# Reading a Mixed Surface: Antibody Mutants Against YhcF

Some binding sites are greasy and some are charged. This one is both. Leucines, isoleucines and a proline form an apolar surface, while arginines, a lysine and acidic residues sit close beside it. A binder has to cover the first without stranding the second, and a side chain that suits one spot may be wrong a few ångströms away.

The target is YhcF, a bacterial transcriptional regulator of the GntR family, a group of proteins that bind DNA. The binder is an antibody Fv, one heavy and one light variable domain. Everything here, structures and outcomes alike, is computed by a model scoring the interface, not measured at the bench, so whether any of these designs really binds is unknown.

Target sequence: MIITLSGSAPPADQIHDQIHGLVSTGRLAADERLPSVRQLAKDLGVAPGTVGRAYRALEIEGVLVSRIGSGTRVGPTASTTTRPVLEAARVLVETSIQSGTSLDEAVRILRATWPTPPGTEV

Starting design, heavy and light chains: VH: QVQLVQSGAEVKKPGSSVKVSCKSSGGAFVFATFSWVRQAPGQGLDWMGGIKLVLDKIAYAQKFQGRVTISADIFSNTAYMELNSLTSEDTAVYFCARRNDHEDSYALAVWGQGTTVTVSS VL: QSALTQPPAVSGTPGQRVTISCSGSDSNIGSNDVNWYQQFPGTAPKLLIYSNNKRPSVVPDRFSGSKSGTSASLAISGLQSEDEAEYYCAASVGSVGLQVFGGGTQLTVL

Modelled complex:
Amino acid sequence: MIITLSGSAPPADQIHDQIHGLVSTGRLAADERLPSVRQLAKDLGVAPGTVGRAYRALEIEGVLVSRIGSGTRVGPTASTTTRPVLEAARVLVETSIQSGTSLDEAVRILRATWPTPPGTEV
Amino acid sequence: QVQLVQSGAEVKKPGSSVKVSCKSSGGAFVFATFSWVRQAPGQGLDWMGGIKLVLDKIAYAQKFQGRVTISADIFSNTAYMELNSLTSEDTAVYFCARRNDHEDSYALAVWGQGTTVTVSS
Amino acid sequence: QSALTQPPAVSGTPGQRVTISCSGSDSNIGSNDVNWYQQFPGTAPKLLIYSNNKRPSVVPDRFSGSKSGTSASLAISGLQSEDEAEYYCAASVGSVGLQVFGGGTQLTVL
């Protein structure tokens, strides 16, 4: 699943977060062109305004840039996950699918496993 | 510029399976729509199935339902087609193809070079 | 048995205009866009016409498409020897880019 609108959050927020994740994981590389608002809305079965809101939020954050005549693209300074972290994530996804672990369960496991930041004291 | 490069020719025995790969470059893979089309020797074009990656939405031609599996790996930018329970009638060239992501059309704008699969005993 | 019917062969001489017909039904051509593909021997097909009558920028304007009712037509004006190829019509059906292909037409340039 690349974009899933099955959560309880507003669809625009779900689209925003998932495109941000695609950029962070390098699945959308710097300068890669996204579909038009209209095309992605048609594909996802949502109103064009919903996709437009997600795109504008990502532009305000500097993740996407828009230029007349060249459409909406991933910004040139977009941060990406390092290769070891990306590869570990890929293994987790494969293992989760093989074991029947849902996306929600996998995220819950990651959050529960994440260590407390160093320097937190009484 | 989108380009599609397919895996090499295969020789298979009846009853076995084949998995053909289609590596995509030059465009945003995660938004791609891929089709698999085959062509038996001296025959026309036969649509097997397709995948819309953004939704993980897959459709198969009724003729191939139950024998074909279409998938993709977003980490390697590669689409796959696996055909099971091969017979000599499955001898064909297998093509992957991609729509133009920036047009309101599902026409197959870019084609791979084709993968020859020969099924013989 | 193709759902779209094309003549198996057509021929013409250099400079002529030839047409290739494609007949279908309400459920394919009648309700959906028609595309045309060109295939030379031993090569992959190439998109020639999409959305009934639109041409990719790399395709010469002597190729044109049309659709009326349940039928579509590809016209080639100013026929050239390099136009000798197999031509397929297709209807785009459904939401994942299903292509319903015609049986193909071999064009011979005399």

Residues are numbered sequentially along each chain. In the starting model, the main contacts all come from the heavy chain. Each mutant below is compared with the current lead, which at first is the starting design.

## The second heavy loop meets Leu44

Is binding impaired by mutating heavy leucine 55 to phenylalanine? Leu55 sits in the second heavy loop (CDR-H2), where it rests against target Leu44, one apolar side chain on another.

Prediction: yes, impaired. The current lead stays as it was. The model finds no trustworthy placement for Phe55, so no new contacts can be read. Phenylalanine is also apolar, so a plausible reason is its size and flat ring: this spot may have little room for them.

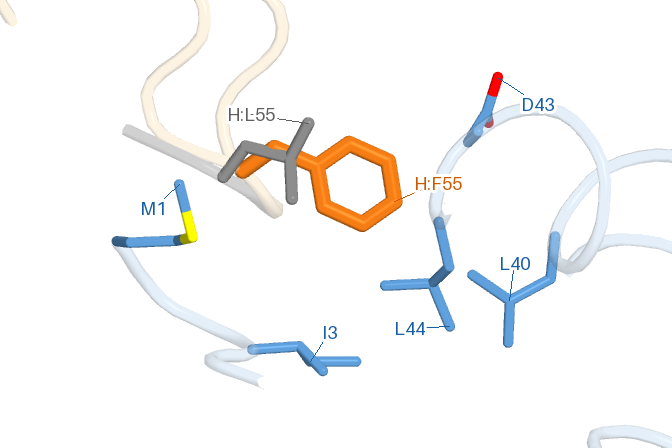
Heavy leucine 55 (gray) to phenylalanine (orange), with target Met1, Ile3, Leu40, Asp43 and Leu44 in blue. Each close-up shows one of several predicted models, with close polar atoms joined by dashes; the text counts only contacts that most of the models share.

## The third heavy loop near Gln39

Say whether mutating heavy glutamic acid 103 to serine raises binding. Glu103 lies in the third heavy loop (CDR-H3) and only grazes target Gln39.

Prediction: it doesn't; binding is flat, and the lead is unchanged. Ser103 now makes a hydrogen bond to Gln39 through its backbone, but neighbouring heavy Asp104 loses its salt bridge with target Lys42. One gain and one loss may roughly cancel.

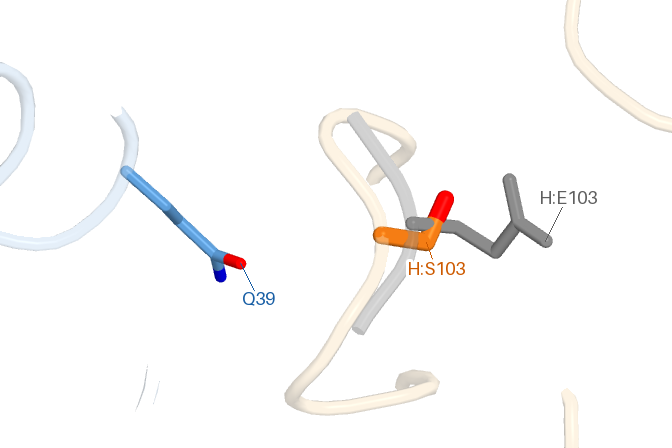
Heavy glutamic acid 103 to serine, beside target Gln39.

## The first heavy loop on the apolar patch

Does a triple mutant, with heavy phenylalanine 31 to glycine, heavy aspartic acid 56 to glutamic acid and heavy glutamic acid 103 to arginine, confer improved recognition of the target? Phe31, in the first heavy loop (CDR-H1), covers target Leu28, Pro35 and Leu40. Asp56, in CDR-H2, sits against target Met1, and Glu103 is the residue that grazes Gln39.

Prediction: no, recognition worsens, and none of the three mutations is kept. No replacement has a reliable pose. Glycine has no side chain with which to cover the apolar patch, which may contribute, but the three changes came together and the blame can't be divided.

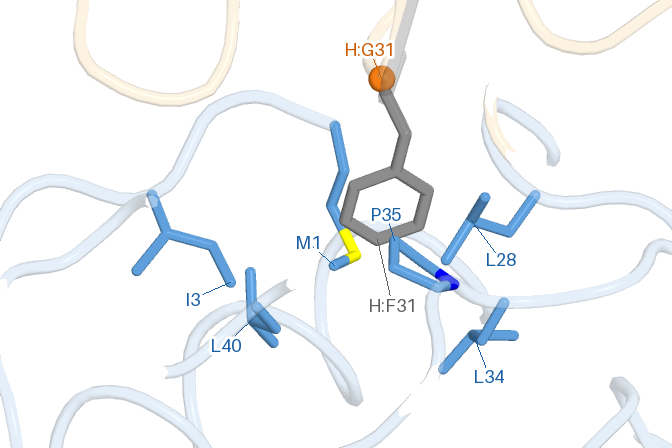
Heavy phenylalanine 31 to glycine, with target Met1, Ile3, Leu28, Leu34, Pro35 and Leu40.

Were the binder to carry heavy glycine 27 to histidine, how would it fare against the current lead? Gly27 is also in CDR-H1, where it makes only slight contact with target Glu32.

Prediction: likely on par, so the lead still stands. His27 now lies against target Arg33. Nearby, heavy Ala28 forms a backbone-to-backbone hydrogen bond with Arg33, Phe31 reaches target Leu34, and heavy His102 meets target Pro35. That is a longer list of contacts with no predicted benefit, and the contacts themselves don't explain why.

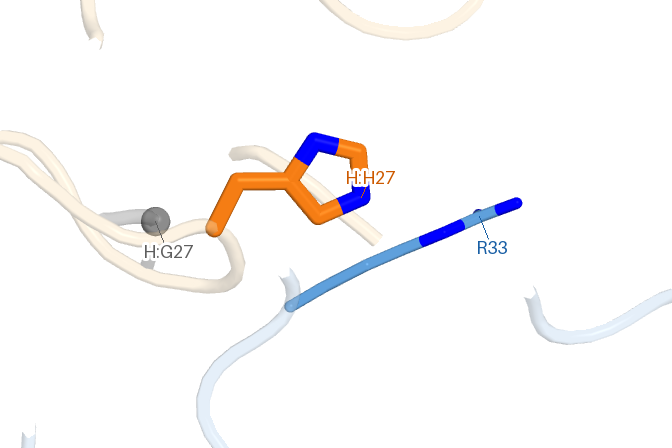
Heavy glycine 27 to histidine, with target Arg33.

Is heavy phenylalanine 31 to valine an upgrade over the current lead? This mutation stands alone, at the residue covering Leu28, Pro35 and Leu40.

Prediction: no, it's a downgrade, and Phe31 remains. Val31 has no dependable pose. Valine is apolar too, so greasiness alone seems not to be enough; it is smaller and lacks the aromatic ring, and probably covers less of the patch.

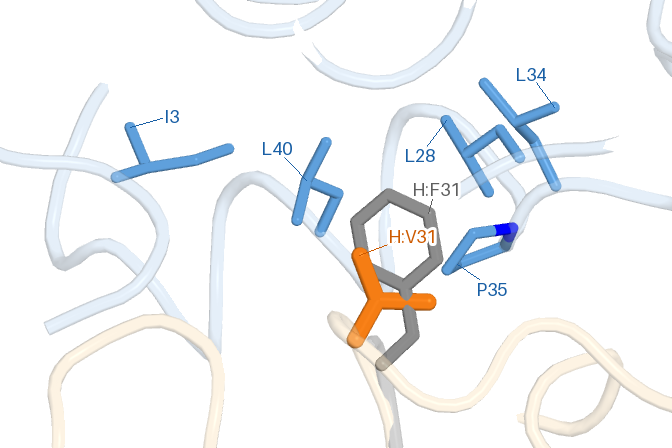
Heavy phenylalanine 31 to valine, with target Ile3, Leu28, Leu34, Pro35 and Leu40.

## Asp43 and the neighbouring loops

Is binding impaired by mutating heavy lysine 52 to methionine? Lys52, in CDR-H2, lies against target Asp43 and forms a salt bridge with it. Methionine is uncharged and cannot.

Prediction: not at all; binding is greatly enhanced. Met52 is carried forward in the new lead. It still sits against Asp43, while CDR-H3 gains contacts: heavy Asp101 touches Pro35 and forms a backbone-to-backbone hydrogen bond with target Ser36, and the backbone of Asp104 hydrogen-bonds to Gln39. One likely reading is that the lysine's charge cost more to bury than its salt bridge repaid.

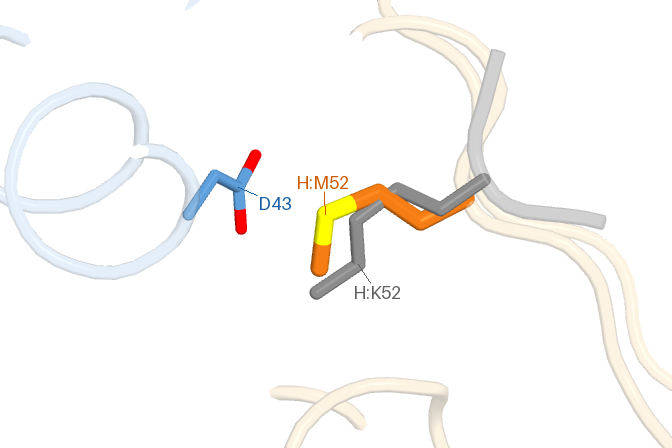
Heavy lysine 52 to methionine, with target Asp43.

Say whether mutating heavy aspartic acid 101 to asparagine raises binding. In the current lead, Asp101 touches Pro35 and shares that backbone-to-backbone hydrogen bond with Ser36.

Prediction: it doesn't; binding is flat, and Asp101 stays in the lead. Asn101 keeps both contacts, and His102 gains a hydrogen bond to Arg33. Asparagine is close to aspartic acid in size, and the preserved contacts suggest that the negative charge matters little here.

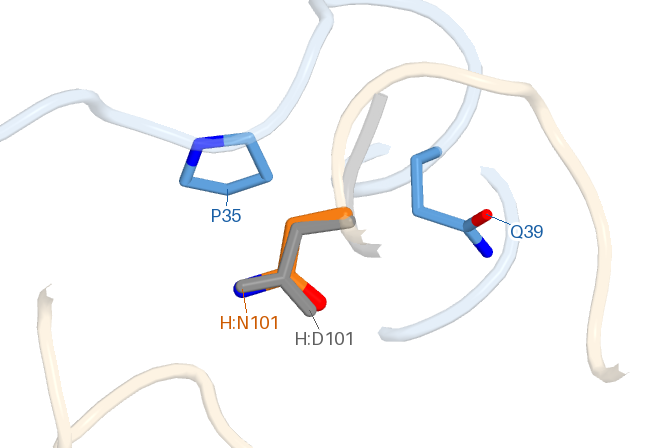
Heavy aspartic acid 101 to asparagine, with target Pro35 and Gln39.

## Apolar and acidic positions changed together

Does a mutant with heavy leucine 53 to isoleucine, heavy leucine 55 to glutamic acid and heavy aspartic acid 104 to asparagine confer improved recognition? Leu53 has only a light touch on target Ile2, and Leu55 rests against Leu44. Asp104 does more: it lies against target Arg38, hydrogen-bonds to Gln39 through its backbone and forms a salt bridge with Lys42.

Prediction: no, recognition worsens sharply. The lead is unchanged. None of the new residues has a confident placement. The mutant puts a charge where an apolar side chain met a leucine and removes one that faced a lysine; either could hurt, but the combination doesn't say which does.

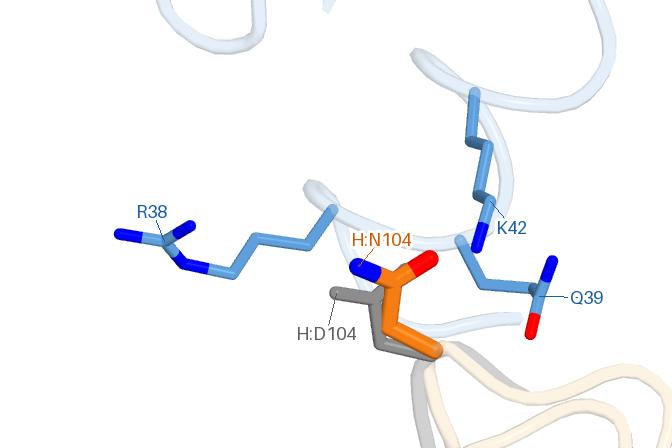
Heavy aspartic acid 104 to asparagine, laid onto the earlier design's pose, with target Arg38, Gln39 and Lys42.

Were the binder to carry heavy phenylalanine 31 to arginine, heavy histidine 102 to arginine and heavy aspartic acid 104 to glutamine, how would it fare against the current lead? Phe31 covers the apolar patch. His102 sits against Arg33, and its side chain hydrogen-bonds to the backbone of Leu34. Asp104 holds its contacts with Arg38, Gln39 and Lys42.

Prediction: likely far worse, and all three mutations are dropped. Again the model offers no pose to rely on. The mutant adds positive charge and removes negative charge on a surface that already holds Arg33, Arg38 and Lys42, so repulsion is a reasonable suspect, though no single mutation can be blamed.

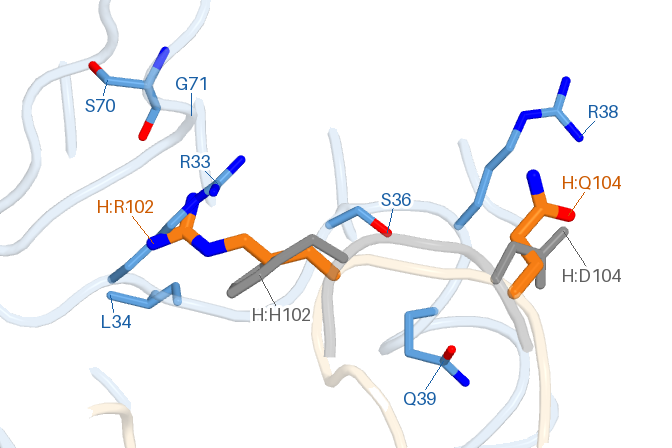
Heavy aspartic acid 104 to glutamine and histidine 102 to arginine, laid onto the earlier design's pose, with target Arg33, Leu34, Ser36, Arg38, Gln39, Ser70 and Gly71.

## The third heavy loop beside Lys42

Is heavy tyrosine 106 to aspartic acid an upgrade over the current lead? Tyr106, in CDR-H3, lies against Lys42 and hydrogen-bonds to Asp43.

Prediction: yes, it's an upgrade, and Asp106 joins Met52 in the new lead. The contacts only partly explain this. Asp106 has just a faint contact with Lys42, and Asp104 no longer lies against Arg38, while Phe31 gains contact with target Ile3. A negative charge near Lys42 may help, but that is a tentative inference.

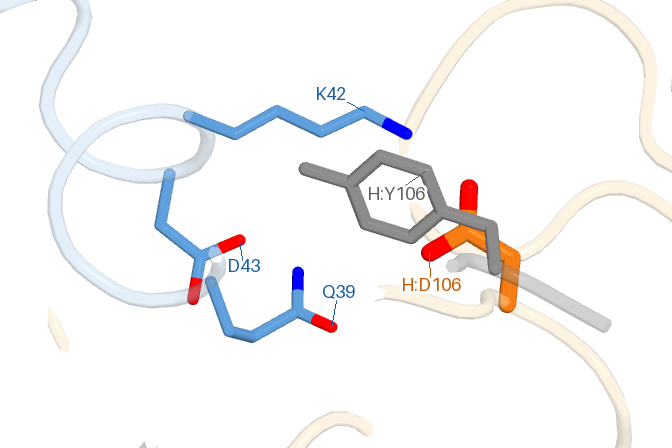
Heavy tyrosine 106 to aspartic acid, with target Gln39, Lys42 and Asp43.

## The second loop along Ile2 and Ile3

Is binding impaired by mutating heavy valine 54 to leucine? Val54, in CDR-H2, forms backbone-to-backbone hydrogen bonds with Ile2 and Ile3, and its side chain meets Ile3 and Leu44.

Prediction: yes, impaired, so Val54 is retained. Leu54 keeps the backbone bonds and even adds contact with Ile2. Its neighbours lose out, however: Phe31 leaves Ile3, Leu55 leaves Leu44, and framework residue Ile74 leaves Ile2. The larger side chain probably crowds them.

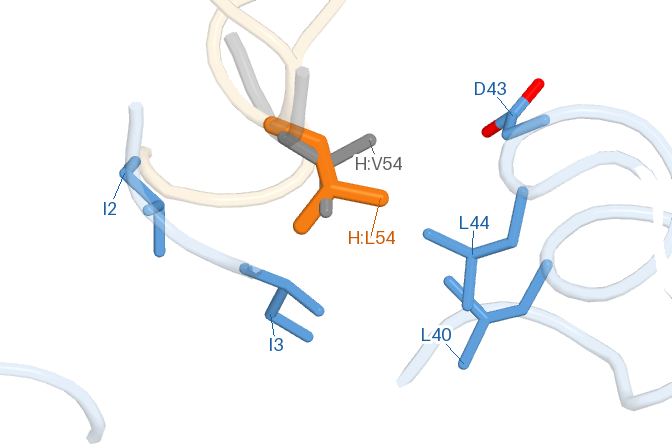
Heavy valine 54 to leucine, with target Ile2, Ile3, Leu40, Asp43 and Leu44.

Say whether combining heavy glycine 27 to aspartic acid, heavy valine 30 to alanine and heavy valine 54 to phenylalanine raises binding. Gly27 grazes Glu32, Val30 in CDR-H1 sits against Ile2 and Leu28, and Val54 makes the contacts just described.

Prediction: it doesn't; it lowers it greatly, and the lead stays put. Asp27 makes only slight contact with Glu32 and Arg33. Ala30 is reduced to weak touches on target Leu22, Arg27 and Leu28. Phe54 keeps its backbone bond to Ile3 but not to Ile2, and its side chain now meets Leu40, Asp43 and Leu44. Lost apolar cover at 30 and excess bulk at 54 are both plausible causes, and can't be separated here.

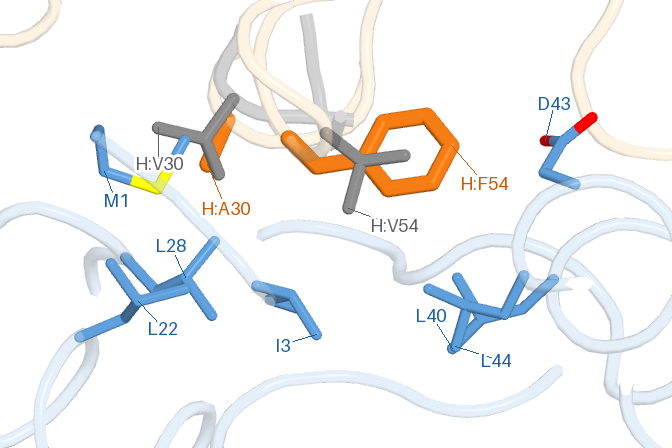
Heavy valine 54 to phenylalanine and valine 30 to alanine, with target Met1, Ile3, Leu22, Leu28, Leu40, Asp43 and Leu44.

## Phe31 in the current lead

Does heavy phenylalanine 31 to alanine confer improved recognition of the target? Phe31 now covers Ile3, Leu28, Pro35 and Leu40.

Prediction: no, recognition is far worse, and Phe31 is kept. Ala31 has no confident pose. Alanine is apolar but very small, so it probably leaves much of that patch uncovered.

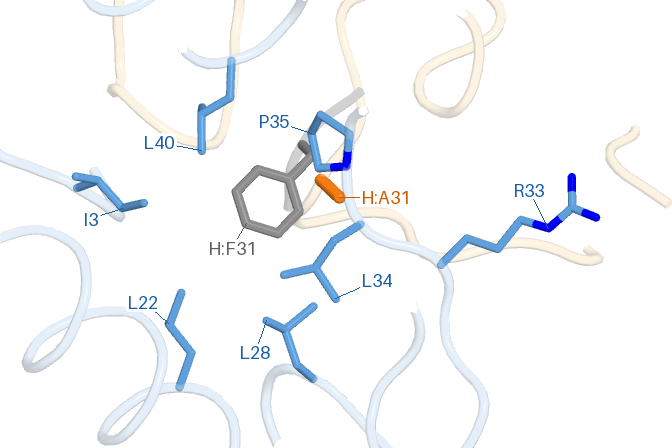
Heavy phenylalanine 31 to alanine, with target Ile3, Leu22, Leu28, Arg33, Leu34, Pro35 and Leu40.

## The third heavy loop from Arg33 to Ser36

Were the binder to carry heavy aspartic acid 101 to asparagine, heavy histidine 102 to glutamine and light leucine 98 to arginine, how would it fare against the current lead? Asp101 touches Pro35 and bonds to Ser36, and His102 contacts Arg33 and the backbone of Leu34. Leu98, in the third light loop (CDR-L3), has no lasting contact with the target.

Prediction: likely better, and all three mutations enter the new lead. Asn101 keeps its contacts and adds a backbone hydrogen bond to Ser36. Gln102 keeps those of His102 and adds a hydrogen bond to Arg33, which suits a polar, uncharged side chain. Arg98 still has no steady contact. Asparagine 101 alone made no difference in an earlier lead, but how the gain is shared here remains open.

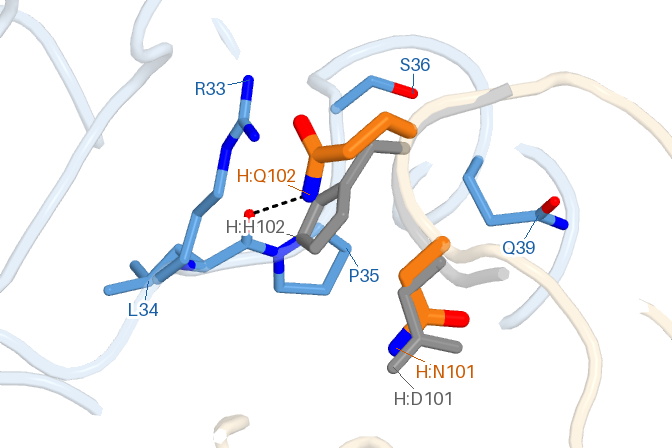
Heavy histidine 102 to glutamine and aspartic acid 101 to asparagine, with target Arg33, Leu34, Pro35, Ser36 and Gln39.

## The base of the third loop and Asp43

Is heavy arginine 99 to glutamine an upgrade over the current lead? Arg99, in CDR-H3, lies against Gln39 and forms a salt bridge with Asp43.

Prediction: no, it's a steep downgrade, and Arg99 stays. Gln99 has no steady contact with the target, and a new backbone hydrogen bond from Ile74 to target Arg27 doesn't make up for it. Glutamine carries no charge, so it can't replace the salt bridge, which is the likeliest reason.

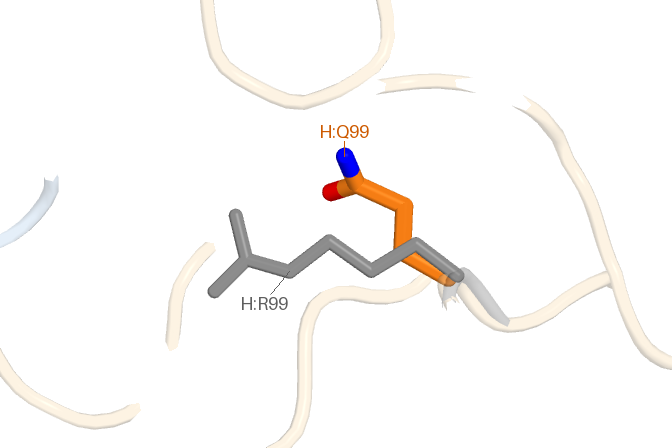
Heavy arginine 99 to glutamine, with the old binder laid onto the new pose and no target residue close enough to be drawn.

The best design overall is therefore the lead that carries heavy Met52, Asn101, Gln102 and Asp106 with light Arg98. It is predicted to bind far better than the starting design, through an interface the model places with confidence.

Final design, heavy and light chains: VH: QVQLVQSGAEVKKPGSSVKVSCKSSGGAFVFATFSWVRQAPGQGLDWMGGIMLVLDKIAYAQKFQGRVTISADIFSNTAYMELNSLTSEDTAVYFCARRNNQEDSDALAVWGQGTTVTVSS VL: QSALTQPPAVSGTPGQRVTISCSGSDSNIGSNDVNWYQQFPGTAPKLLIYSNNKRPSVVPDRFSGSKSGTSASLAISGLQSEDEAEYYCAASVGSVGRQVFGGGTQLTVL

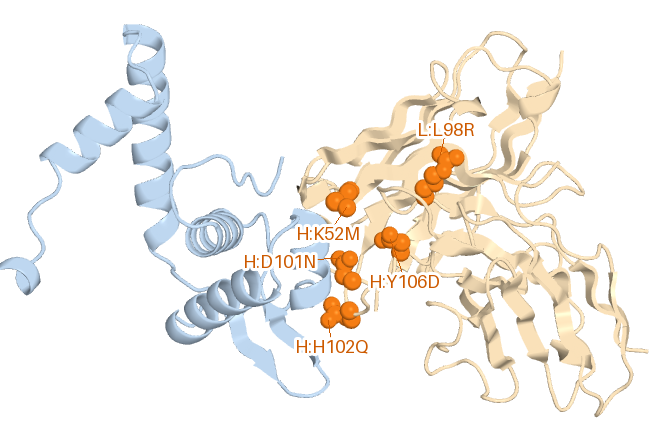
The whole final complex, with the target in pale blue, the binder in pale orange and the side chains that differ from the start as orange spheres.

## What this target wants from a binder

The predictions favor a large aromatic residue at heavy 31, over the patch formed by Ile3, Leu28, Pro35 and Leu40. Valine and alanine each fared worse there alone, and glycine and arginine fared worse in combinations. Around it, they favor modest apolar side chains: valine at 54, where leucine was worse, and leucine at 55, where phenylalanine was. Valine at 30 looks worth keeping, though alanine was tried only alongside other changes.

Charge needs more care. Asp43 is predicted to be best served by arginine at 99 and an uncharged methionine at 52, so a salt bridge isn't automatically worth having. Aspartic acid at 106 is favored near Lys42. Aspartic acid at 104 faces Arg38 and Lys42 and is probably best left alone, though its replacements were never tested singly. Near Arg33, glutamine at 102 appeared in a better mutant and arginine in a much worse one, which hints at a polar, uncharged side chain without proving it.

Some positions look forgiving: glycine or histidine at 27, glutamic acid or serine at 103, and aspartic acid or asparagine at 101 were predicted to be about equal when changed alone. What the predictions advise against is shrinking Phe31, adding bulk at 54 or 55, and removing the charge of Arg99.